Substitutions in a minibinder against the Penicillium translationally-controlled tumor protein homolog

The surface covered by the binder on the Penicillium translationally-controlled tumor protein homolog comprised lysine-rich helices and neighboring loops bearing acidic and nonpolar side chains. All structures and binding outcomes described here were computed, not measured.

Target sequence: MIIYEDIISGDEILSDTFDIKPAADCPILWETDCRKYLKRANEDFELEGANPSAEGGDEEGGEGEAVMVHDIEDQFRLVWLKTEEGLKPSKDSFKAHLKSYLKKVMKKLEENGAPTETIDEFKKGAPAAMKKIIANYDNYDVMMGQSMDGDAMHVLIDFREDGVTPYATVWKHGFRATKV

Starting sequence of the 68-residue, three-helix binder: QPLTFASLRERARDPNLSREEKRELLREYFRLTGLMAEEEKREAAASGDPGAWDTDEAFVRYAAKIFQ

Here is the predicted structure of the unmutated complex.
Amino acid sequence: MIIYEDIISGDEILSDTFDIKPAADCPILWETDCRKYLKRANEDFELEGANPSAEGGDEEGGEGEAVMVHDIEDQFRLVWLKTEEGLKPSKDSFKAHLKSYLKKVMKKLEENGAPTETIDEFKKGAPAAMKKIIANYDNYDVMMGQSMDGDAMHVLIDFREDGVTPYATVWKHGFRATKV
Amino acid sequence: QPLTFASLRERARDPNLSREEKRELLREYFRLTGLMAEEEKREAAASGDPGAWDTDEAFVRYAAKIFQ
């Protein structure tokens, strides 16, 4: 099994148990479909279709209460970046974070001695990838890693064209792969 | 103590945080993201890119300079 850790925070974000595919128009963005299910403390089964239209999980659901969660959220203890009123960061705040984040990713790739072709792929693809996610930001909900590292990756959640299948968008170069 | 992502991350490491304390951390994260946006706007103007925030396309061109 491969675990994908955030290159900045070290948080576990994703694994190869998910069907990860490059976005067709921006291959340095990775996508994976998510599954929603109803969860209670110590419960192991999924209740497919139980409130599939719900955005993010109710982080405040308390022990013993059932809440709708995404499988990626549950497995990696991801945190919704959302107020009690359901507000996400402003588009300007997202843009500022994105620029700072990509600068840190590039610095990490260079410091870690990533191959020249990997760094070039990131540099060449990043402007189009930024344009895509900024243009779509109104549709995203945003999660962060378990450590709540504000310098690290945002995990972007939208729905597929069917309006019911949620999917996550992440940065290929924002990960370190660890075989476990 | 200064409000930074590093200081908030350090506070978030406490495994015994109450529900209200976690909500406070999120409110402070949102405030920080707003401050970051204002600082980036000032930096763009200071570096000769005052139009960088006028459109999404202008912002992408401005931000892409980090790869030069």
């Amino acid at each position: 099994m491969i675990i994908y850790e955030d290159i900045i925070s070290g948080d576990e974000i994703l694994s190869d148990t998910f069907d990860i595919k490059p976005a067709a128009d921006c291959p340095i963005l990775w996508e994976t479909d998510c599954r929603k299910y109803l969860k209670r403390a110590n419960e192991d089964f999924e209740l497919e279709g139980a409130n599939p239209s719900a955005e993010g999980g109710d982080e405040e659901g308390g022990e013993g209460e059932a809440v709708m969660v995404h499988d990626i959220e549950d497995q990696f203890r991801l945190v919704w970046l959302k107020t009690e009123e359901g507000l996400k960061p402003s588009k300007d705040s997202f843009k500022a974070h994105l620029k700072s984040y990509l600068k840190k990713v590039m610095k990490k790739l260079e410091e870690n001695g990533a191959p020249t072709e990997t760094i070039d792929e990131f540099k060449k693809g990043a402007p189009a990838a930024m344009k895509k996610i900024i243009a779509n930001y109104d549709n995203y909900d945003v999660m962060m890693g378990q450590s709540m590292d504000g310098d690290a990756m945002h995990v972007l959640i939208d729905f597929r064209e069917d309006g019911v299948t949620p999917y996550a968008t992440v940065w290929k170069h924002g990960f370190r792969a660890t075989k476990v | 103590q200064p409000l930074t992502f590093a200081s908030l991350r350090e506070r978030a490491r406490d495994p015994n945080l109450s529900r209200e304390e976690k909500r406070e951390l999120l409110r402070e994260y949102f405030r920080l993201t707003g401050l970051m946006a204002e600082e980036e706007k000032r930096e763009a103007a200071a570096s000769g890119d005052p139009g960088a925030w006028d459109t999404d396309e202008a912002f992408v061109r401005y931000a892409a300079k980090i790869f030069q």

Each mutant was made from, and compared with, the best design up to that point, termed the baseline.

When Arg9 to Asn, Met36 to Gln and Phe67 to Asp were engineered into the binder, it became a looser predicted partner for the target. In helix 3, Phe67 had rested against target Leu102, Met106, Phe122, Lys123 and Ala126, whereas Asp reached only Lys123, forming a salt bridge. A carboxylate probably suited this largely nonpolar patch poorly. However, position 9 also lost its salt bridge to target Asp149, and position 36 its contact with target His97.

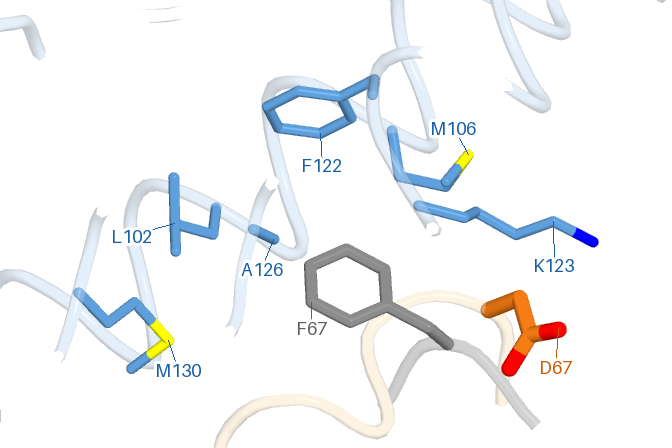
Binder Phe67 to Asp (old side chain gray, new orange) is shown with target Leu102, Met106, Phe122 and Lys123 (blue). The close-ups each come from a single predicted structure, whose polar contacts are dashed; the description keeps to bonds found in a majority of the models.

Introduced into the baseline, Arg9 to Lys, Arg23 to Leu and Glu40 to Ala produced a loss in predicted binding. Lys9 in helix 1 paired with target Asp149 and Asp151, but the helix 2 substitutions removed salt bridges to target Glu84 and Lys99, and the binder shifted. The lost charge pairs may have outweighed the new one.

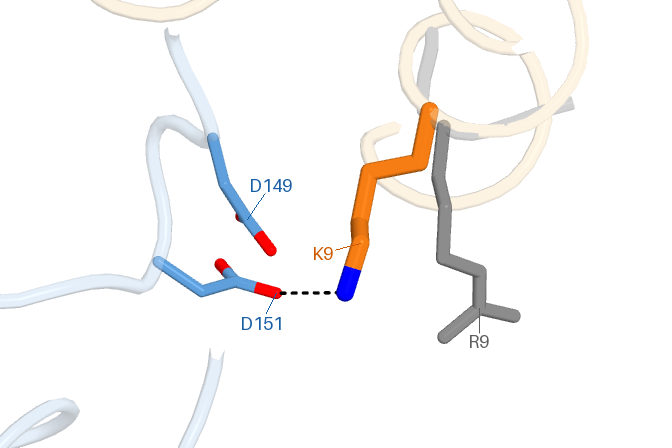
Arg9 to Lys is shown near target Asp149 and Asp151, with the old binder overlaid on the new pose.

Tyr29 to Met, Ala37 to Lys and Lys41 to Arg, all in helix 2, appeared highly detrimental to modelled binding. Met29 exchanged target Leu81 for Met148, and binder Thr33 lost its backbone hydrogen bond to target Ser93. Positions 37 and 41 both still met target Asp92. Removing the ring or crowding two positive side chains together could have been responsible.

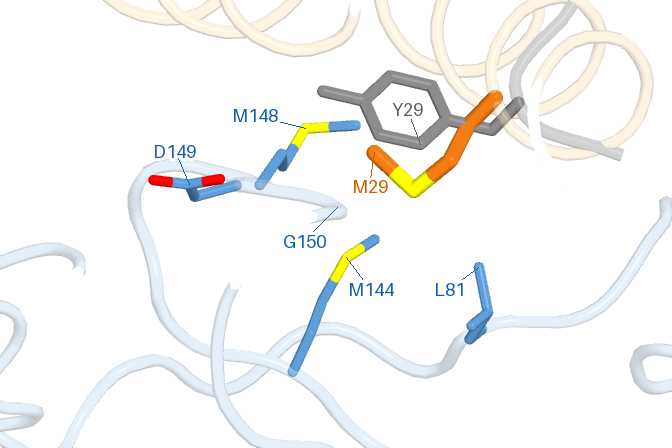
Tyr29 to Met is shown with target Leu81, Met144 and Met148.

According to the structural model, Leu25 to Arg, Phe30 to Tyr and Phe67 to His greatly decreased binding. Tyr30 gained a hydrogen bond to target His154 but left target Lys82, Thr83 and Lys88, while His67 retained only target Leu102. Arg25 found no lasting partner, and the binder moved. Added polarity at two packing sites plausibly contributed.

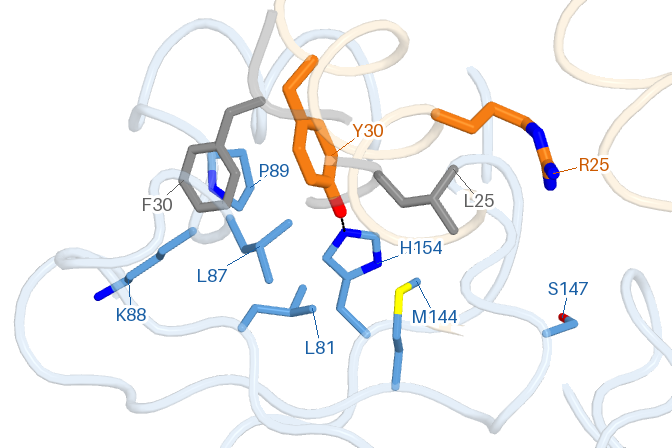
Phe30 to Tyr and Leu25 to Arg are shown with target Leu81, Pro89 and His154.

With Leu26 to Ile and Tyr62 to Trp, the binder was expected to bind more avidly. Position 26 in helix 2 still lay against target Met148, and position 62 in helix 3 against target Lys99. The larger indole may have covered the lysine's hydrocarbon stem better, but the unchanged partners left the gain unexplained. Both substitutions entered the baseline.

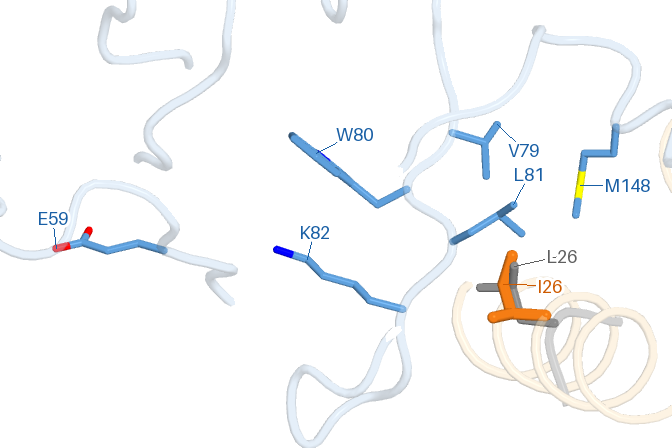
Leu26 to Ile is shown with target Val79, Leu81 and Met148.

When Phe30 to Leu and Trp53 to Phe were built in, predicted binding was about the same, and neither was kept. Leu30 held target Leu81, Leu87 and Lys88 but released Lys82, Thr83 and Pro89, while loop residue Phe53 lost target Ala96. Binder Ile26 newly met target Leu81 and Lys82, perhaps compensating.

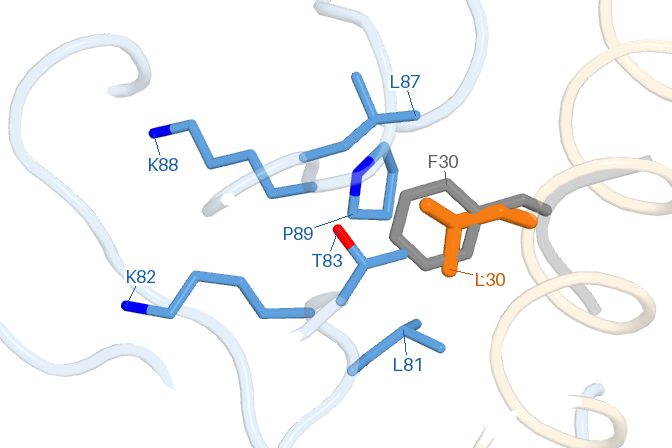
Phe30 to Leu is shown with target Leu81, Leu87 and Lys88.

Added to the baseline, Arg9 to Lys, Thr33 to Leu and Glu40 to Gln produced a gain in computed binding. Thr33 had offered only a backbone hydrogen bond to target Ser93, whereas Leu33 nestled against the rings of target Pro89 and His97. Gln40 traded a salt bridge with target Lys99 for packing against it and a hydrogen bond to the target Ala96 backbone. Lys9 preserved the pairing with target Asp149. The new nonpolar contact plausibly helped, although no substitution was isolated. All three were carried forward.

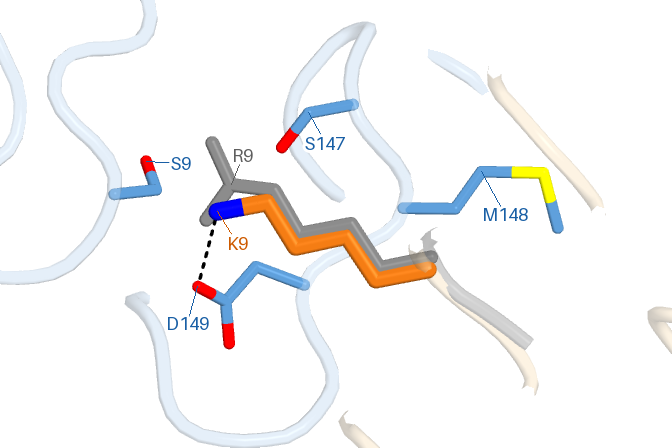
Arg9 to Lys is shown with target Ser147 and Asp149.

Arg19 to Asn, Gly34 to His and Phe67 to Ile appeared largely inconsequential for predicted binding and were not retained. Arg19 had only grazed target Asp58, and His34 lost glycine's backbone hydrogen bond to target Ser93. Ile67 contacted only target Leu102, suggesting that a smaller nonpolar side chain could suffice there.

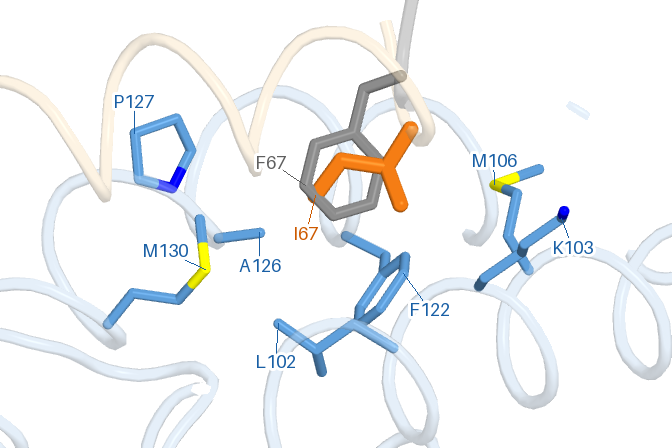
Phe67 to Ile is shown with target Leu102, Met106 and Phe122.

In the model, Arg27 to Tyr and Leu33 to Trp left binding essentially unaffected, and the baseline stood. Trp33 extended to target Leu81, Met144 and His154 and hydrogen-bonded to the target Gly150 backbone. Tyr27 gave up a salt bridge with target Glu84 for contacts with Thr83, Glu85 and Leu87. Gains and losses may have cancelled.

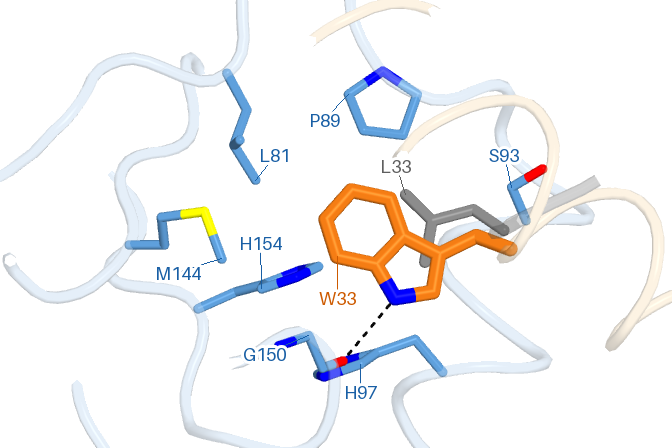
Leu33 to Trp is shown with target Pro89, His97, Met144 and Gly150.

With Phe30 to Gln and Glu43 to Asp, the binder was expected to bind much as before, and neither was adopted. Gln30 hydrogen-bonded to the backbone of target Leu81 and Leu87, which may have made up for the ring's lost packing on that loop. The shorter Asp43 lost only a marginal contact with target Lys99.

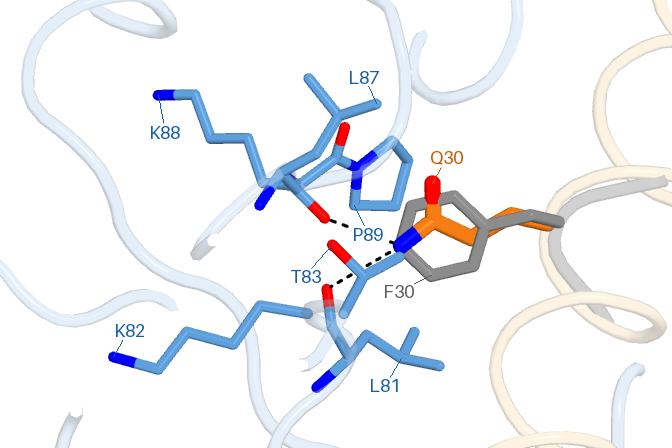
Phe30 to Gln is shown with target Leu81, Leu87 and Pro89.

Once Phe30 to Asn, Glu43 to Met and Phe59 to Met were engineered in, the target had a far looser predicted partner. Asn30 bonded to the backbone of target Leu81 but not Leu87, possibly being too short to span the loop as Gln had. Met43 made no stable contact. Met59 kept target Lys95 and Ile134, although neighboring binder Val60 lost target Met130.

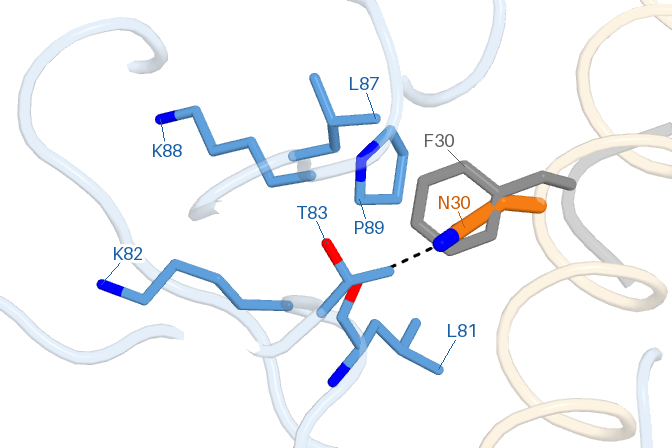
Phe30 to Asn is shown with target Leu81, Leu87 and Pro89.

Introduced into the baseline, Glu43 to Ile and Phe59 to Tyr produced a large loss in predicted binding. Ile43 stayed clear of the target, and Tyr59 added target Lys99 and Met130 to Lys95 and Ile134, so the contacts did not explain the result. Burial of an unpaired hydroxyl and removal of an acid near the target's lysines were both possible costs.

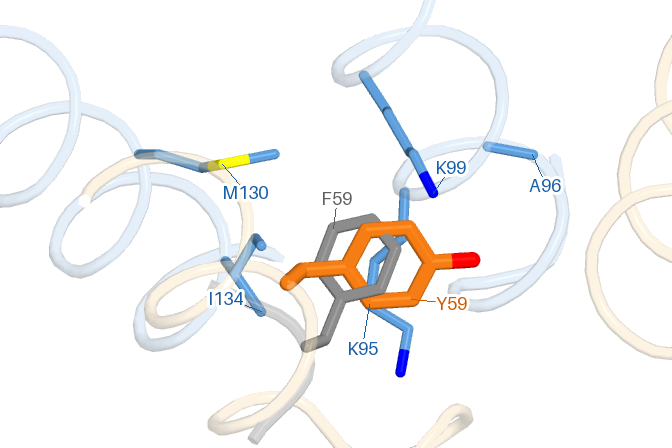
Phe59 to Tyr is shown with target Lys95, Lys99, Met130 and Ile134.

Phe5 to Tyr, Lys9 to Trp and Phe67 to Lys appeared severely detrimental to computed binding. In helix 1, Tyr5 lost target Gly150, and Trp9 replaced the salt bridge to target Asp149 with a hydrogen bond. Lys67 merely brushed target Met106, consistent with charge being unwelcome on that nonpolar patch, though its share of the loss was unresolved.

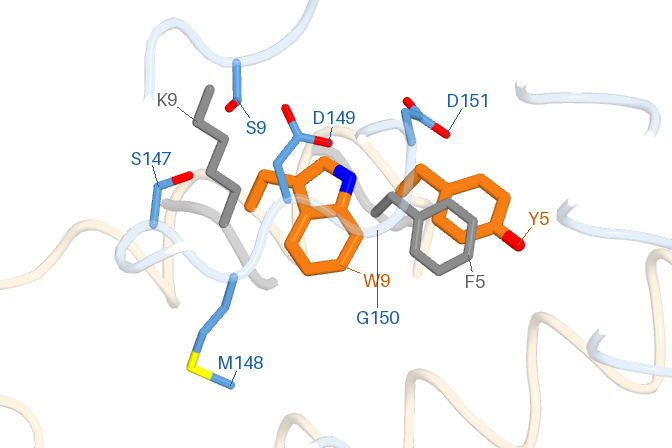
Lys9 to Trp and Phe5 to Tyr are shown with target Asp149, Gly150 and Asp151.

According to the model, Arg19 to Pro, Leu33 to Ile and Gly34 to Pro decreased binding. Ile33 exchanged target Pro89 for Ser93, Pro34 lost the backbone hydrogen bond to that serine, and Pro19 had no lasting contact. Proline lacks a backbone amide hydrogen and may also have distorted helix 2.

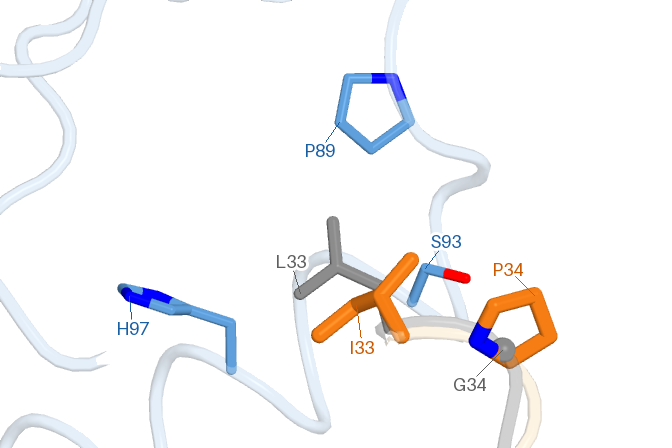
Leu33 to Ile and Gly34 to Pro are shown with target Pro89, Ser93 and His97.

With Ile26 to Leu and Asp56 to Lys, the binder was predicted to bind far less avidly. Asp56 in helix 3 had formed salt bridges with target Lys91 and Lys95. Lys56 lost both and lay against target Lys131, Ile134 and Ala135. Charge reversal among these lysines was the likelier cause, although restoring Leu26, beside target Met148, may also have undone part of an earlier gain.

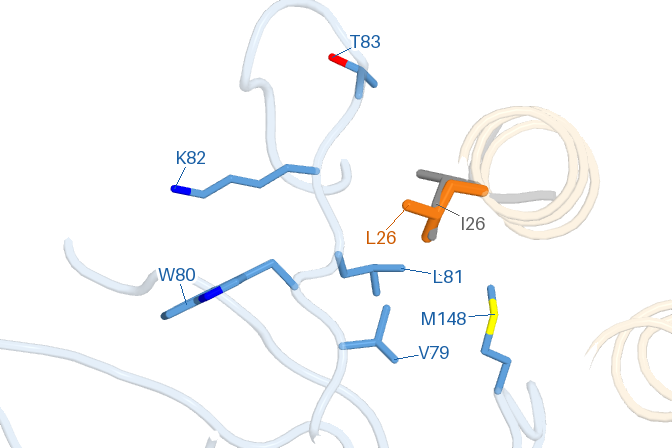
Ile26 to Leu is shown with target Val79, Leu81 and Met148.

When Arg19 to His and Phe59 to Trp were built in, the binder remained an essentially unchanged partner in the model, and the baseline was kept. His19 had no persistent contact. Trp59 added target Leu98, Lys99 and Met130, but binder Gln40 and Val60 lost their packing on the latter two, suggesting that the indole mainly took over existing contacts.

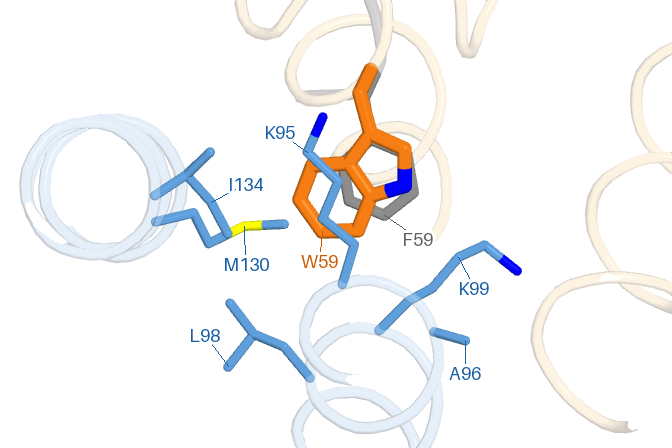
Phe59 to Trp is shown with target Leu98, Lys99 and Met130.

Placed in the baseline, Asn16 to Met, Glu43 to Gly and Trp53 to Phe produced a loss in modelled binding. Phe53 kept target Asp92 and Ala96 but lost Lys95, while neither Met16 nor Gly43 engaged the target. Because Phe53 had been tolerated in another combination, helix weakening by glycine or loss of the acid at position 43 may have contributed.

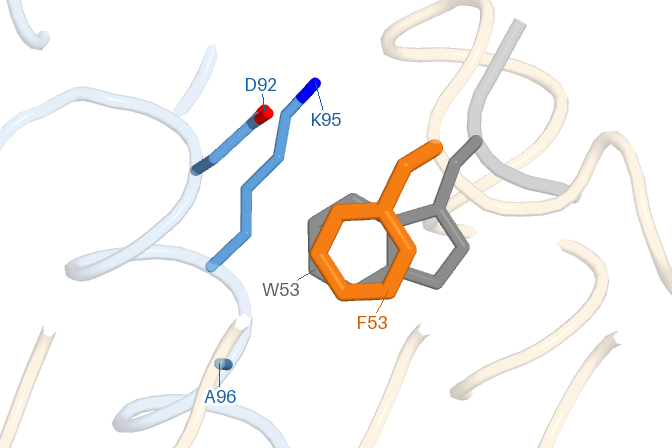
Trp53 to Phe is shown with target Asp92, Lys95 and Ala96.

Tyr29 to Phe, Gln40 to Arg and Phe59 to Met appeared strongly detrimental to predicted binding. Arg40 lost the hydrogen bond to the target Ala96 backbone and brought positive charge close to target Lys103, a probable source of repulsion. Phe29 added target Leu81 and Met148, and Met59 added target Lys99 and Met130, but neither could be excluded as a cause.

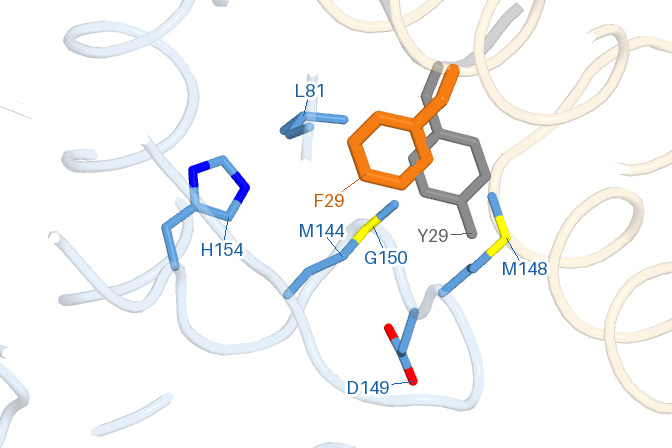
Tyr29 to Phe is shown with target Leu81, Met144 and Gly150.

The best design combined Arg9 to Lys, Leu26 to Ile, Thr33 to Leu, Glu40 to Gln and Tyr62 to Trp. It was predicted to bind far better than the starting design, with a confidently modelled interface.

Final sequence: QPLTFASLKERARDPNLSREEKRELIREYFRLLGLMAEEQKREAAASGDPGAWDTDEAFVRWAAKIFQ

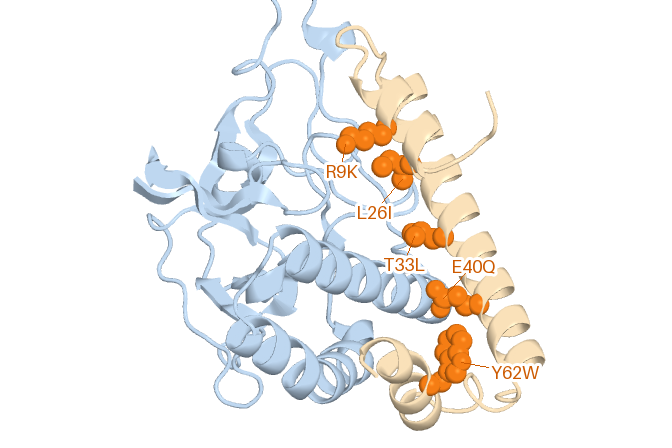
The final complex is shown with the target pale blue, the binder pale orange and substituted side chains as orange spheres.

Overall, the predictions favored nonpolar packing flanked by complementary charges. Positive side chains at binder positions 9, 23 and 27 met target Asp149 and Glu84, while binder Asp56 met target Lys91 and Lys95. Helix 2 was best served by Ile26, Tyr29, Leu33 against target Pro89 and His97, and a neutral, hydrogen-bonding Gln40. Position 30 appeared to need a grip on the target loop from Leu81 to Pro89, through Phe or Leu packing or Gln hydrogen bonds. In helix 3, the favored residues were Phe or Trp at 59, Trp at 62 beside target Lys99, and Phe or Ile at 67 against target Leu102.

The predictions disfavored mutants with charged or polar residues at binder position 67, positive charge at 40 or 56, Tyr or Asn at 30, Tyr or Met at 59, prolines in helix 2, or no acid at 43. Because substitutions always came in groups, these preferences remained inferences, and broader contact alone did not ensure better predicted binding.